Side-chain replacements in a nanobody against a molybdopterin synthase subunit

The target is the molybdopterin synthase sulfur carrier subunit from Marichromatium.

Target sequence: MIHVRYFASLRERIGHDEEHIELPAGVDTLGALVTHLSARGAPWREALAATPRLMMARNQTLARAETEISDGDEIGLFPPVTGG

Starting nanobody, numbered sequentially along the chain: EVQLVESGGGLVQPGGSLRLSCTTSTSLSSNSSMGWYRQAPGKQRELVASIISNGSANYADSMKGRFTISRDNARNTVFLEMNNLTTEDTAVYYCNAFTIDSDGYITTYWGQGTQVTVSS

Structure prediction before any mutation:
């Protein structure tokens, strides 16, 4: 299982601050995880769509969509702190 | 800009079948999901089915066992096979795509919709 945490406005839009997920077959990167969550529909689809830039962290380190994930990982998903 | 073009809608009798197609103007990234939403008159748009680039599919509970989503990556096309249609399936069906790039930029796309009418 992986542990996914949502922060800031993303957490508010989703309505949960965390969940544990059994990784589906073929979901082995951060990008694949995000597309898996978006495929659930509401509220994940809309919450992610309202986040034009999604920050992703694996085990407290900022990471890119290609970063591999595995059982036991903690994943953080959040919008940028500063909009610029 | 990516454009989504739906086809395959039309008029069909109860119990009938239709196959919807949605073609994207360019290849989407490997981190994408495509899907079908529908909106009946006076109702909110609802998810019908979605599919991620590796072929894993998700279905709304009400479509259970009647609809099949599939993807032809070589042709940038997503299909929705709809079987055992009832009048309650009458709606505009929209193709939708969700993409995320390496740096986390998210973009979504909607087609213009294709009408499906189930009537005797």
């Amino acid at each position: 299982m992986i542990h996914v945490r949502y922060f800031a406005s993303l957490r508010e839009r989703i309505g949960h601050d965390e969940e544990h997920i059994e990784l589906p077959a073929g979901v082995d990167t951060l990008g694949a995880l995000v597309t898996h969550l978006s495929a659930r529909g509401a509220p994940w689809r809309e919450a992610l769509a309202a986040t034009p830039r999604l920050m992703m962290a694996r085990n407290q380190t900022l990471a890119r969509a290609e970063t591999e994930i595995s059982d036991g990982d903690e994943i953080g998903l959040f919008p940028p702190v500063t909009g610029g | 800009e990516v454009q989504l073009v739906e086809s395959g809608g039309g008029l069909v009798q109860p119990g009938g079948s239709l196959r919807l197609s949605c073609t994207t103007s360019t290849s989407l990234s490997s981190n994408s999901s495509m899907g079908w939403y529908r909106q009946a008159p006076g109702k909110q748009r609802e998810l019908v089915a979605s599919i991620i680039s590796n072929g894993s599919a998700n279905y709304a509970d009400s479509m259970k066992g009647r609809f099949t989503i599939s993807r032809d990556n070589a042709r940038n096309t997503v299909f929705l096979e709809m079987n055992n249609l009832t009048t309650e399936d009458t709606a505009v069906y929209y193709c939708n795509a969700f993409t995320i790039d390496s740096d986390g930029y998210i973009t979504t796309y909607w087609g213009q919709g294709t009408q499906v009418t189930v009537s005797s």

All structures and effects on binding described here are computed estimates, and none has been tested experimentally.

The first candidate, with Ala97Ile and Gly104Arg in CDR3, ranked far lower than the starting design. Ile97 made no lasting target contact. Arg104 kept the glycine's backbone hydrogen bond to target Leu54 and added packing against Leu54, Met55 and Met56, but brought a positive charge close to target Arg53. Repulsion may have outweighed the extra packing, although the two replacements were not separated.

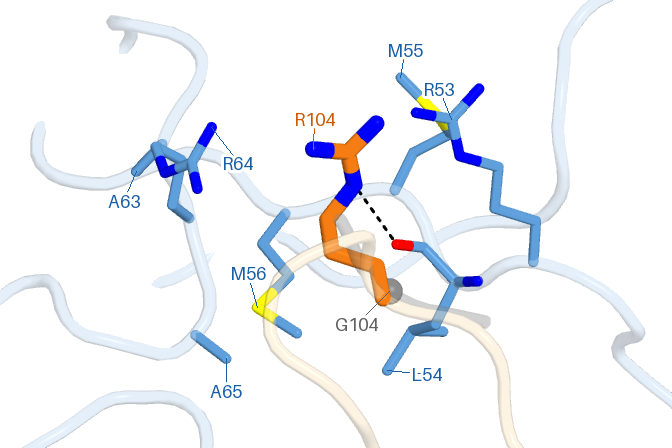
Gly104Arg near target Arg53, Leu54, Met55 and Met56, with the old side chain in gray, the new one in orange and target residues in blue. Here and below, any dashes link polar atoms that lie close in one sampled model; the description keeps to bonds found in a majority of the models.

Asp103Tyr and Ile106Trp, both in CDR3, were predicted to be strongly deleterious, and the complex could not be modeled reliably. Asp103 had formed a salt bridge with target Arg64, while Ile106 had rested against target Leu48 and Leu54. Tyrosine cannot supply that charge, and tryptophan may have been too large for the hydrophobic patch.

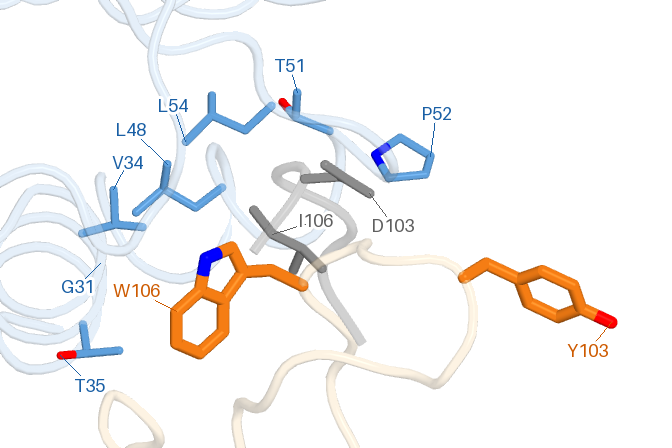
Ile106Trp and Asp103Tyr overlaid on the earlier pose, with target Val34, Leu48, Pro52 and Leu54.

Combining Asn31Ile in CDR1 with Phe98Arg in CDR3 was computed to be highly unfavorable. No dependable binding arrangement emerged. Asn31 had hydrogen-bonded to the backbone of target Ala32, which an isoleucine side chain cannot do. Phe98 had covered target Val34, Thr35, Ser38 and Leu48, a largely nonpolar surface close to Arg45 and plausibly a poor place for another positive charge.

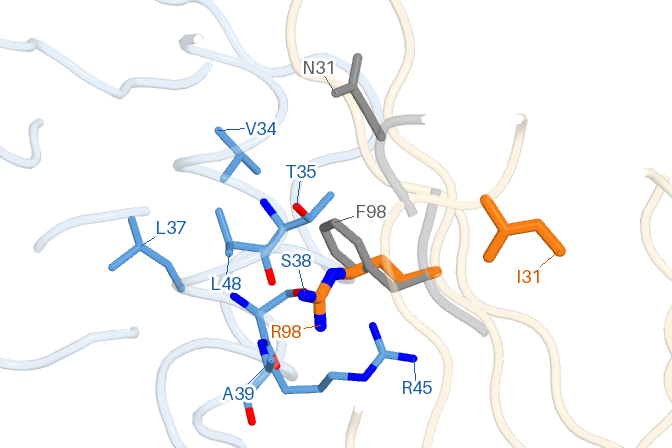
Phe98Arg and Asn31Ile placed on the earlier pose, with target Val34, Thr35, Ser38, Arg45 and Leu48.

A candidate carrying Ile52Phe in CDR2 and Asp101Glu in CDR3 ranked much lower. Position 101 only grazed target Ala65 with either side chain. Ile52 had packed against target Thr35, and the larger phenylalanine also reached Val27 and His36. Meanwhile, binder Ser33, Ser50 and Asn58 lost their hydrogen bonds to target Ser38 and Ala39, suggesting that the ring disturbed the fit along this helix.

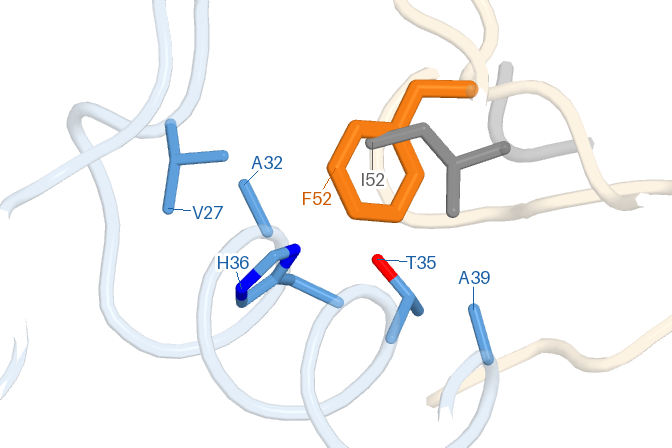
Ile52Phe beside target Val27, Thr35, His36 and Ala39.

The CDR3 pair Phe98Asp and Tyr105Gln was computed to be unfavorable. Asp98 gained a salt bridge with target Arg45 and a hydrogen bond to Ser38, but gave up the ring's hydrophobic packing, and binder Asn96 lost its own bond to Arg45. Gln105 retained neither the tyrosine's hydrogen bond to target Arg53 nor its packing there. The new charge pair apparently did not cover these losses, so the starting design stayed in place.

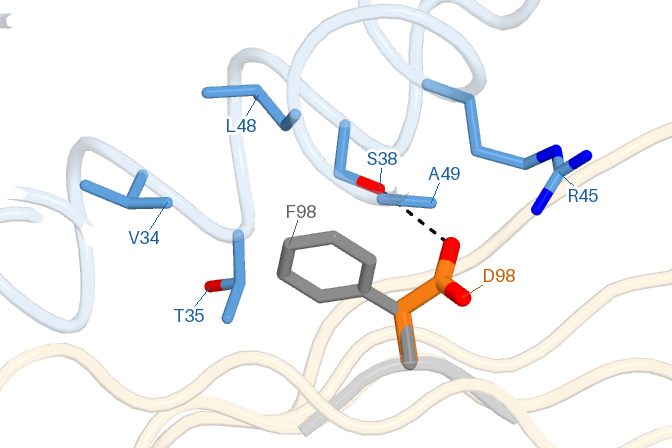
Phe98Asp among target Val34, Ser38, Arg45 and Leu48.

Ile52Val with Tyr105Leu was predicted to be roughly neutral and was not carried forward. The smaller valine still packed against target Thr35. Leu105 lost the hydrogen bond to target Arg53 and made only glancing contact there, which suggests that this bond was not essential.

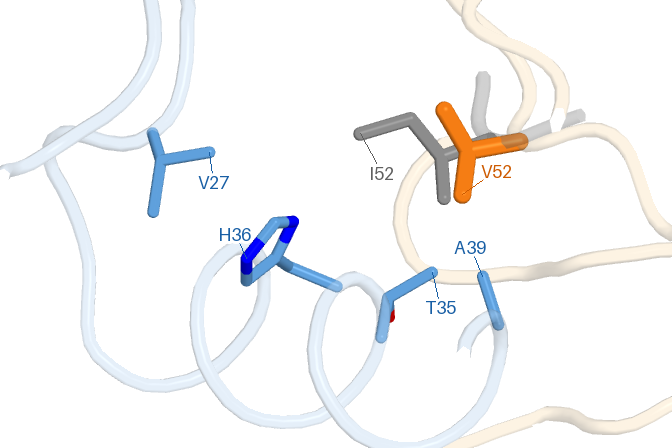
Ile52Val next to target Thr35, His36 and Ala39.

With Phe98Leu and Thr108Ser in CDR3, the next candidate ranked higher and became the best design so far. The nanobody shifted on the target. Leu98 kept contact with target Leu48 and now lay against Arg45 instead of Val34, Thr35 and Ser38. Thr108 had simply packed against target Ala49, whereas Ser108 also hydrogen-bonded to its backbone, packed against Pro52 and made a backbone-to-backbone bond with that proline.

In the framework, binder Tyr37 gained contacts with target Arg45, Glu46 and Ala49, while binder Ser50 and Asn58 released target Ala39. The two smaller side chains may have let the nanobody settle more closely around Arg45 and Ala49, but neither can be credited alone.

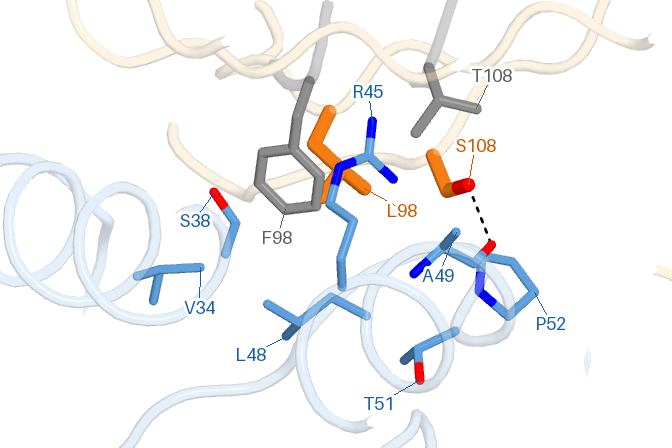
Phe98Leu and Thr108Ser with target Arg45, Leu48, Ala49 and Pro52.

Adding Met34Thr in CDR1 and Thr107Met in CDR3 was predicted to be beneficial, and this candidate took over as the best design so far. Position 34 had little target contact before or after. Thr107 had only brushed target Pro52 and Arg53, whereas Met107 packed against Arg53. A flexible, nonpolar methionine can lie along an arginine's aliphatic stem, which may have helped, although a contribution from Thr34 cannot be excluded. The gain came even though binder Asp101 and Asp103 lost salt bridges with Arg53.

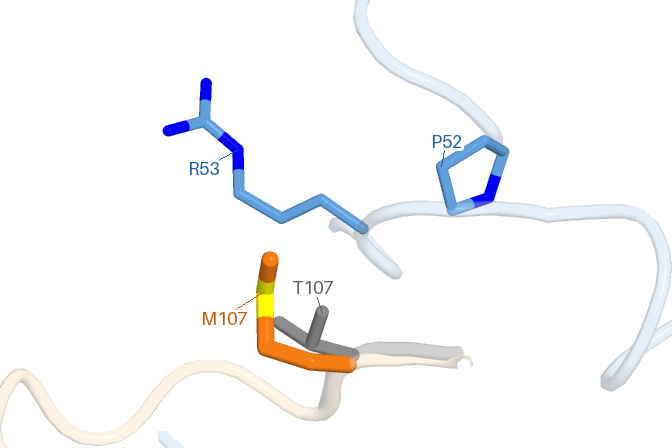
Thr107Met alongside target Pro52 and Arg53.

Ser32Asn in CDR1 together with Ser108Ala ranked about level with the best design so far, and neither was kept. Binder residue 32 stayed at the margin of target Thr35. Ala108 lost the hydrogen bond to target Ala49 but preserved the packing against Ala49 and Pro52 and the backbone bond to Pro52. Small size therefore seemed to matter more here than the hydroxyl.

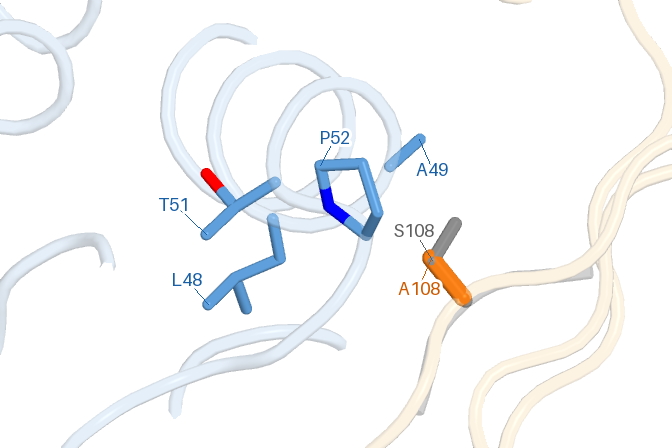
Ser108Ala facing target Ala49 and Pro52.

Ile52Leu plus Leu98Asp was computed to be very unfavorable. Leu52 kept target Thr35 but traded Ala39 for His36. Asp98 again paired with target Arg45 and Ser38, at the expense of packing against Leu48. The nanobody moved, and binder Ser33 lost its hydrogen bonds to Arg45. Both candidates with Asp98 had thus fallen behind despite a salt bridge, consistent with a need for hydrophobic contact here, though each carried another replacement.

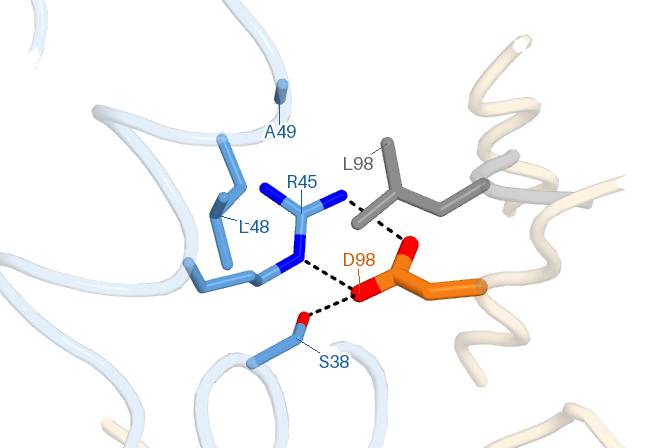
Leu98Asp with target Ser38, Arg45 and Leu48.

The predicted effect of Asn31Val and Ser108Tyr was severely deleterious, with no trustworthy model of the complex. Asn31 had sat against target Gly31 and Ala32, and Ser108 had fitted closely against target Ala49 and Pro52. A tyrosine probably lacked room there, though the branched, nonpolar valine may also have contributed.

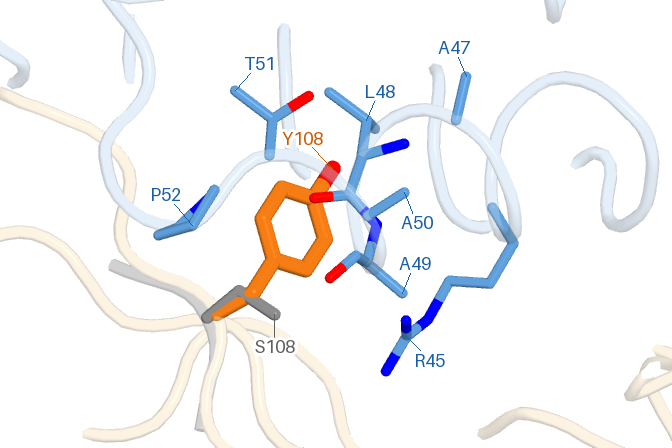
Ser108Tyr superimposed on the earlier pose, near target Ala49, Thr51 and Pro52.

Tyr105Phe and Met107Ile left the ranking essentially unchanged, so the best design so far was retained. Phe105 preserved the tyrosine's packing against target Arg53 and Arg64 and added Met55, while Ile107 packed against Arg53 as methionine had. Nonpolar contact with these arginines appeared sufficient, with no need for the tyrosine hydroxyl or for methionine in particular.

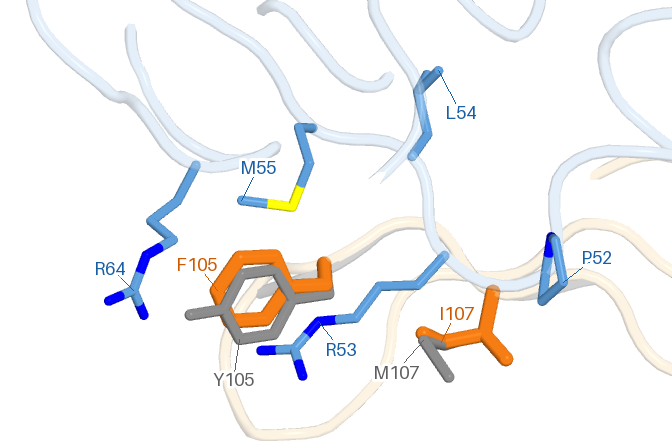
Tyr105Phe and Met107Ile around target Arg53, Met55 and Arg64.

A candidate with Asn31Tyr and Ile106Glu ranked far lower. Its placement on the target was too uncertain to read contacts from. In the best design so far, Ile106 packed against target Val34, Leu54, Met56 and Ala65, and burying a carboxylate among those residues would be expected to cost heavily. Tyrosine also added considerable bulk where Asn31 had met target Gly31 and Ala32.

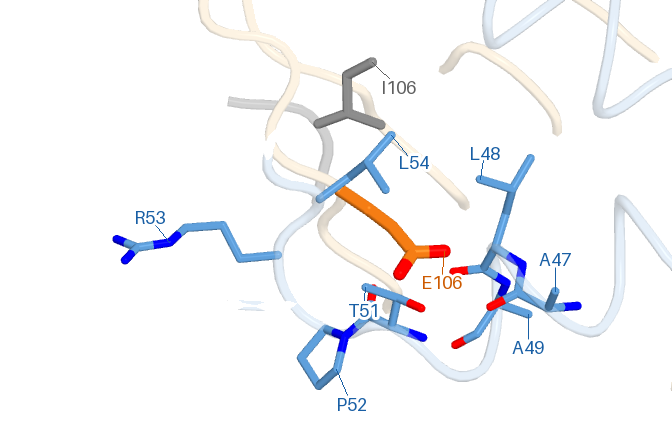
Ile106Glu mapped onto the earlier pose, with target Leu48, Pro52, Arg53 and Leu54.

Ser33Asp in CDR1 and Gly104Thr were together predicted to be markedly deleterious. Asp33 exchanged the serine's hydrogen bonds to target Arg45 for a salt bridge with it and a hydrogen bond to Ser38. Thr104 lost the glycine's backbone bond to target Ala65, and neighboring binder Asp103 lost its backbone bond to target Arg64. Glycine allows backbone shapes that other residues resist, which could explain why both candidates replacing it fared poorly.

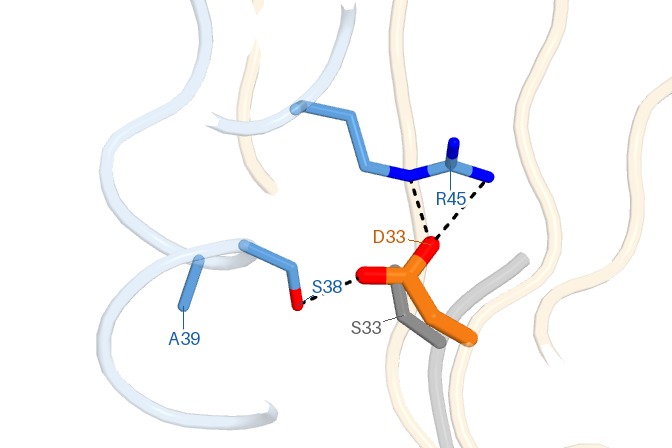
Ser33Asp near target Ser38, Ala39 and Arg45.

Pairing Ser50Lys in CDR2 with Asn96Gln in CDR3 was computed to be strongly unfavorable and yielded no credible docked structure. Both original residues had contacted target Arg45, Ser50 by packing and Asn96 through side-chain and backbone hydrogen bonds. Lysine would bring a like charge toward that arginine, and the longer glutamine may have upset the hydrogen-bond geometry.

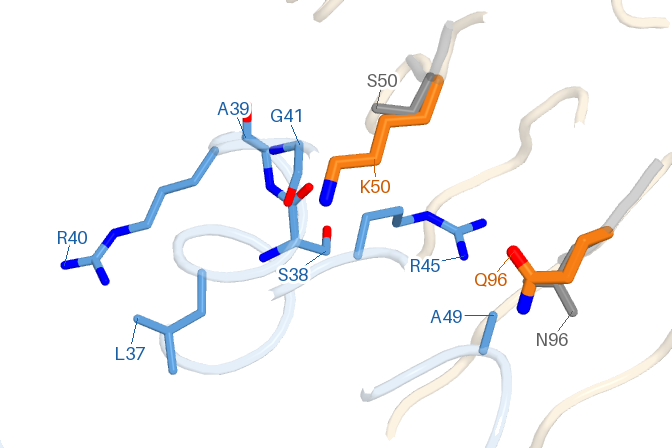
Ser50Lys and Asn96Gln laid over the earlier pose, with target Ala39, Gly41, Arg45 and Ala49.

Ile52Leu, this time with Ser108Met, ranked much lower. Leu52 again touched target His36 in place of Ala39. Met108 packed against target Arg45 and Ala49 but lost the serine's hydrogen bonds to Ala49 and Pro52. The nanobody shifted, and binder Tyr37 lost its bond to the backbone of target Arg45. Crowding at position 108 would fit the tyrosine result, but Leu52 may share the responsibility.

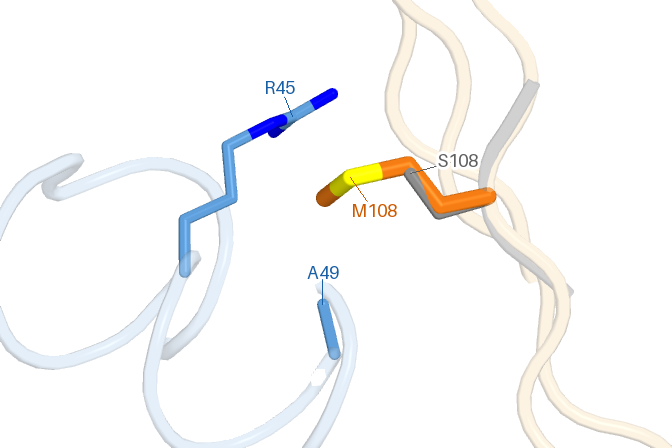
Ser108Met near target Arg45 and Ala49, with the previous binder superimposed on the new pose.

The best design overall carried Met34Thr, Phe98Leu, Thr107Met and Thr108Ser. It ranked far higher than the starting nanobody, and its interface was predicted with confidence.

Final sequence: EVQLVESGGGLVQPGGSLRLSCTTSTSLSSNSSTGWYRQAPGKQRELVASIISNGSANYADSMKGRFTISRDNARNTVFLEMNNLTTEDTAVYYCNALTIDSDGYIMSYWGQGTQVTVSS

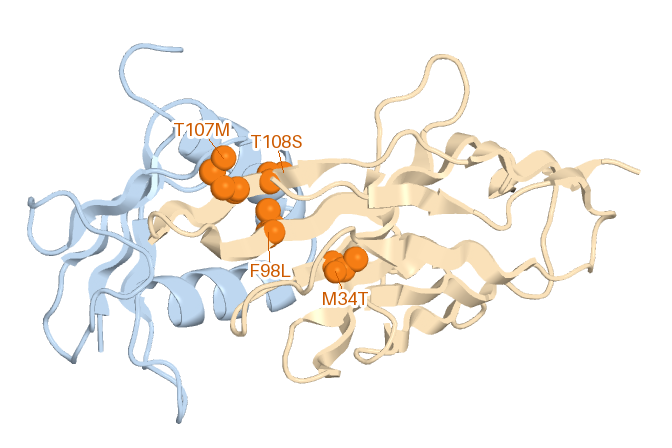
The whole final complex, with the target in pale blue, the binder in pale orange and the side chains that differ from the start as orange spheres.

The predictions favor a binder that surrounds target Arg45 with uncharged residues. Binder Ser33, Tyr37 and Asn96 supplied hydrogen bonds to it, and Leu47, Ser50 and Leu98 packed against it, while framework Trp110 helped hold nearby target Ala49. Position 98 appears to suit a medium-sized hydrophobic side chain that also reaches target Leu48. Along CDR3, the models favor glycine at 104, isoleucine at 106 for the patch formed by target Val34, Leu54, Met56 and Ala65, and a small serine or alanine at 108 against target Ala49 and Pro52. Tyrosine or phenylalanine at 105 and methionine or isoleucine at 107 suit the surface around target Arg53. Against the helix bearing target Gly31 and Thr35, the preference is for asparagine at binder position 31 and a beta-branched isoleucine or valine at 52.

The predictions argue against positive charges near target Arg45 or Arg53, aspartate at 33 or 98 even when it forms a salt bridge, a charged or oversized residue at 106, bulk at 108, and leucine or phenylalanine at 52. Because every candidate carried two replacements, these preferences are inferences, strongest where several candidates agreed.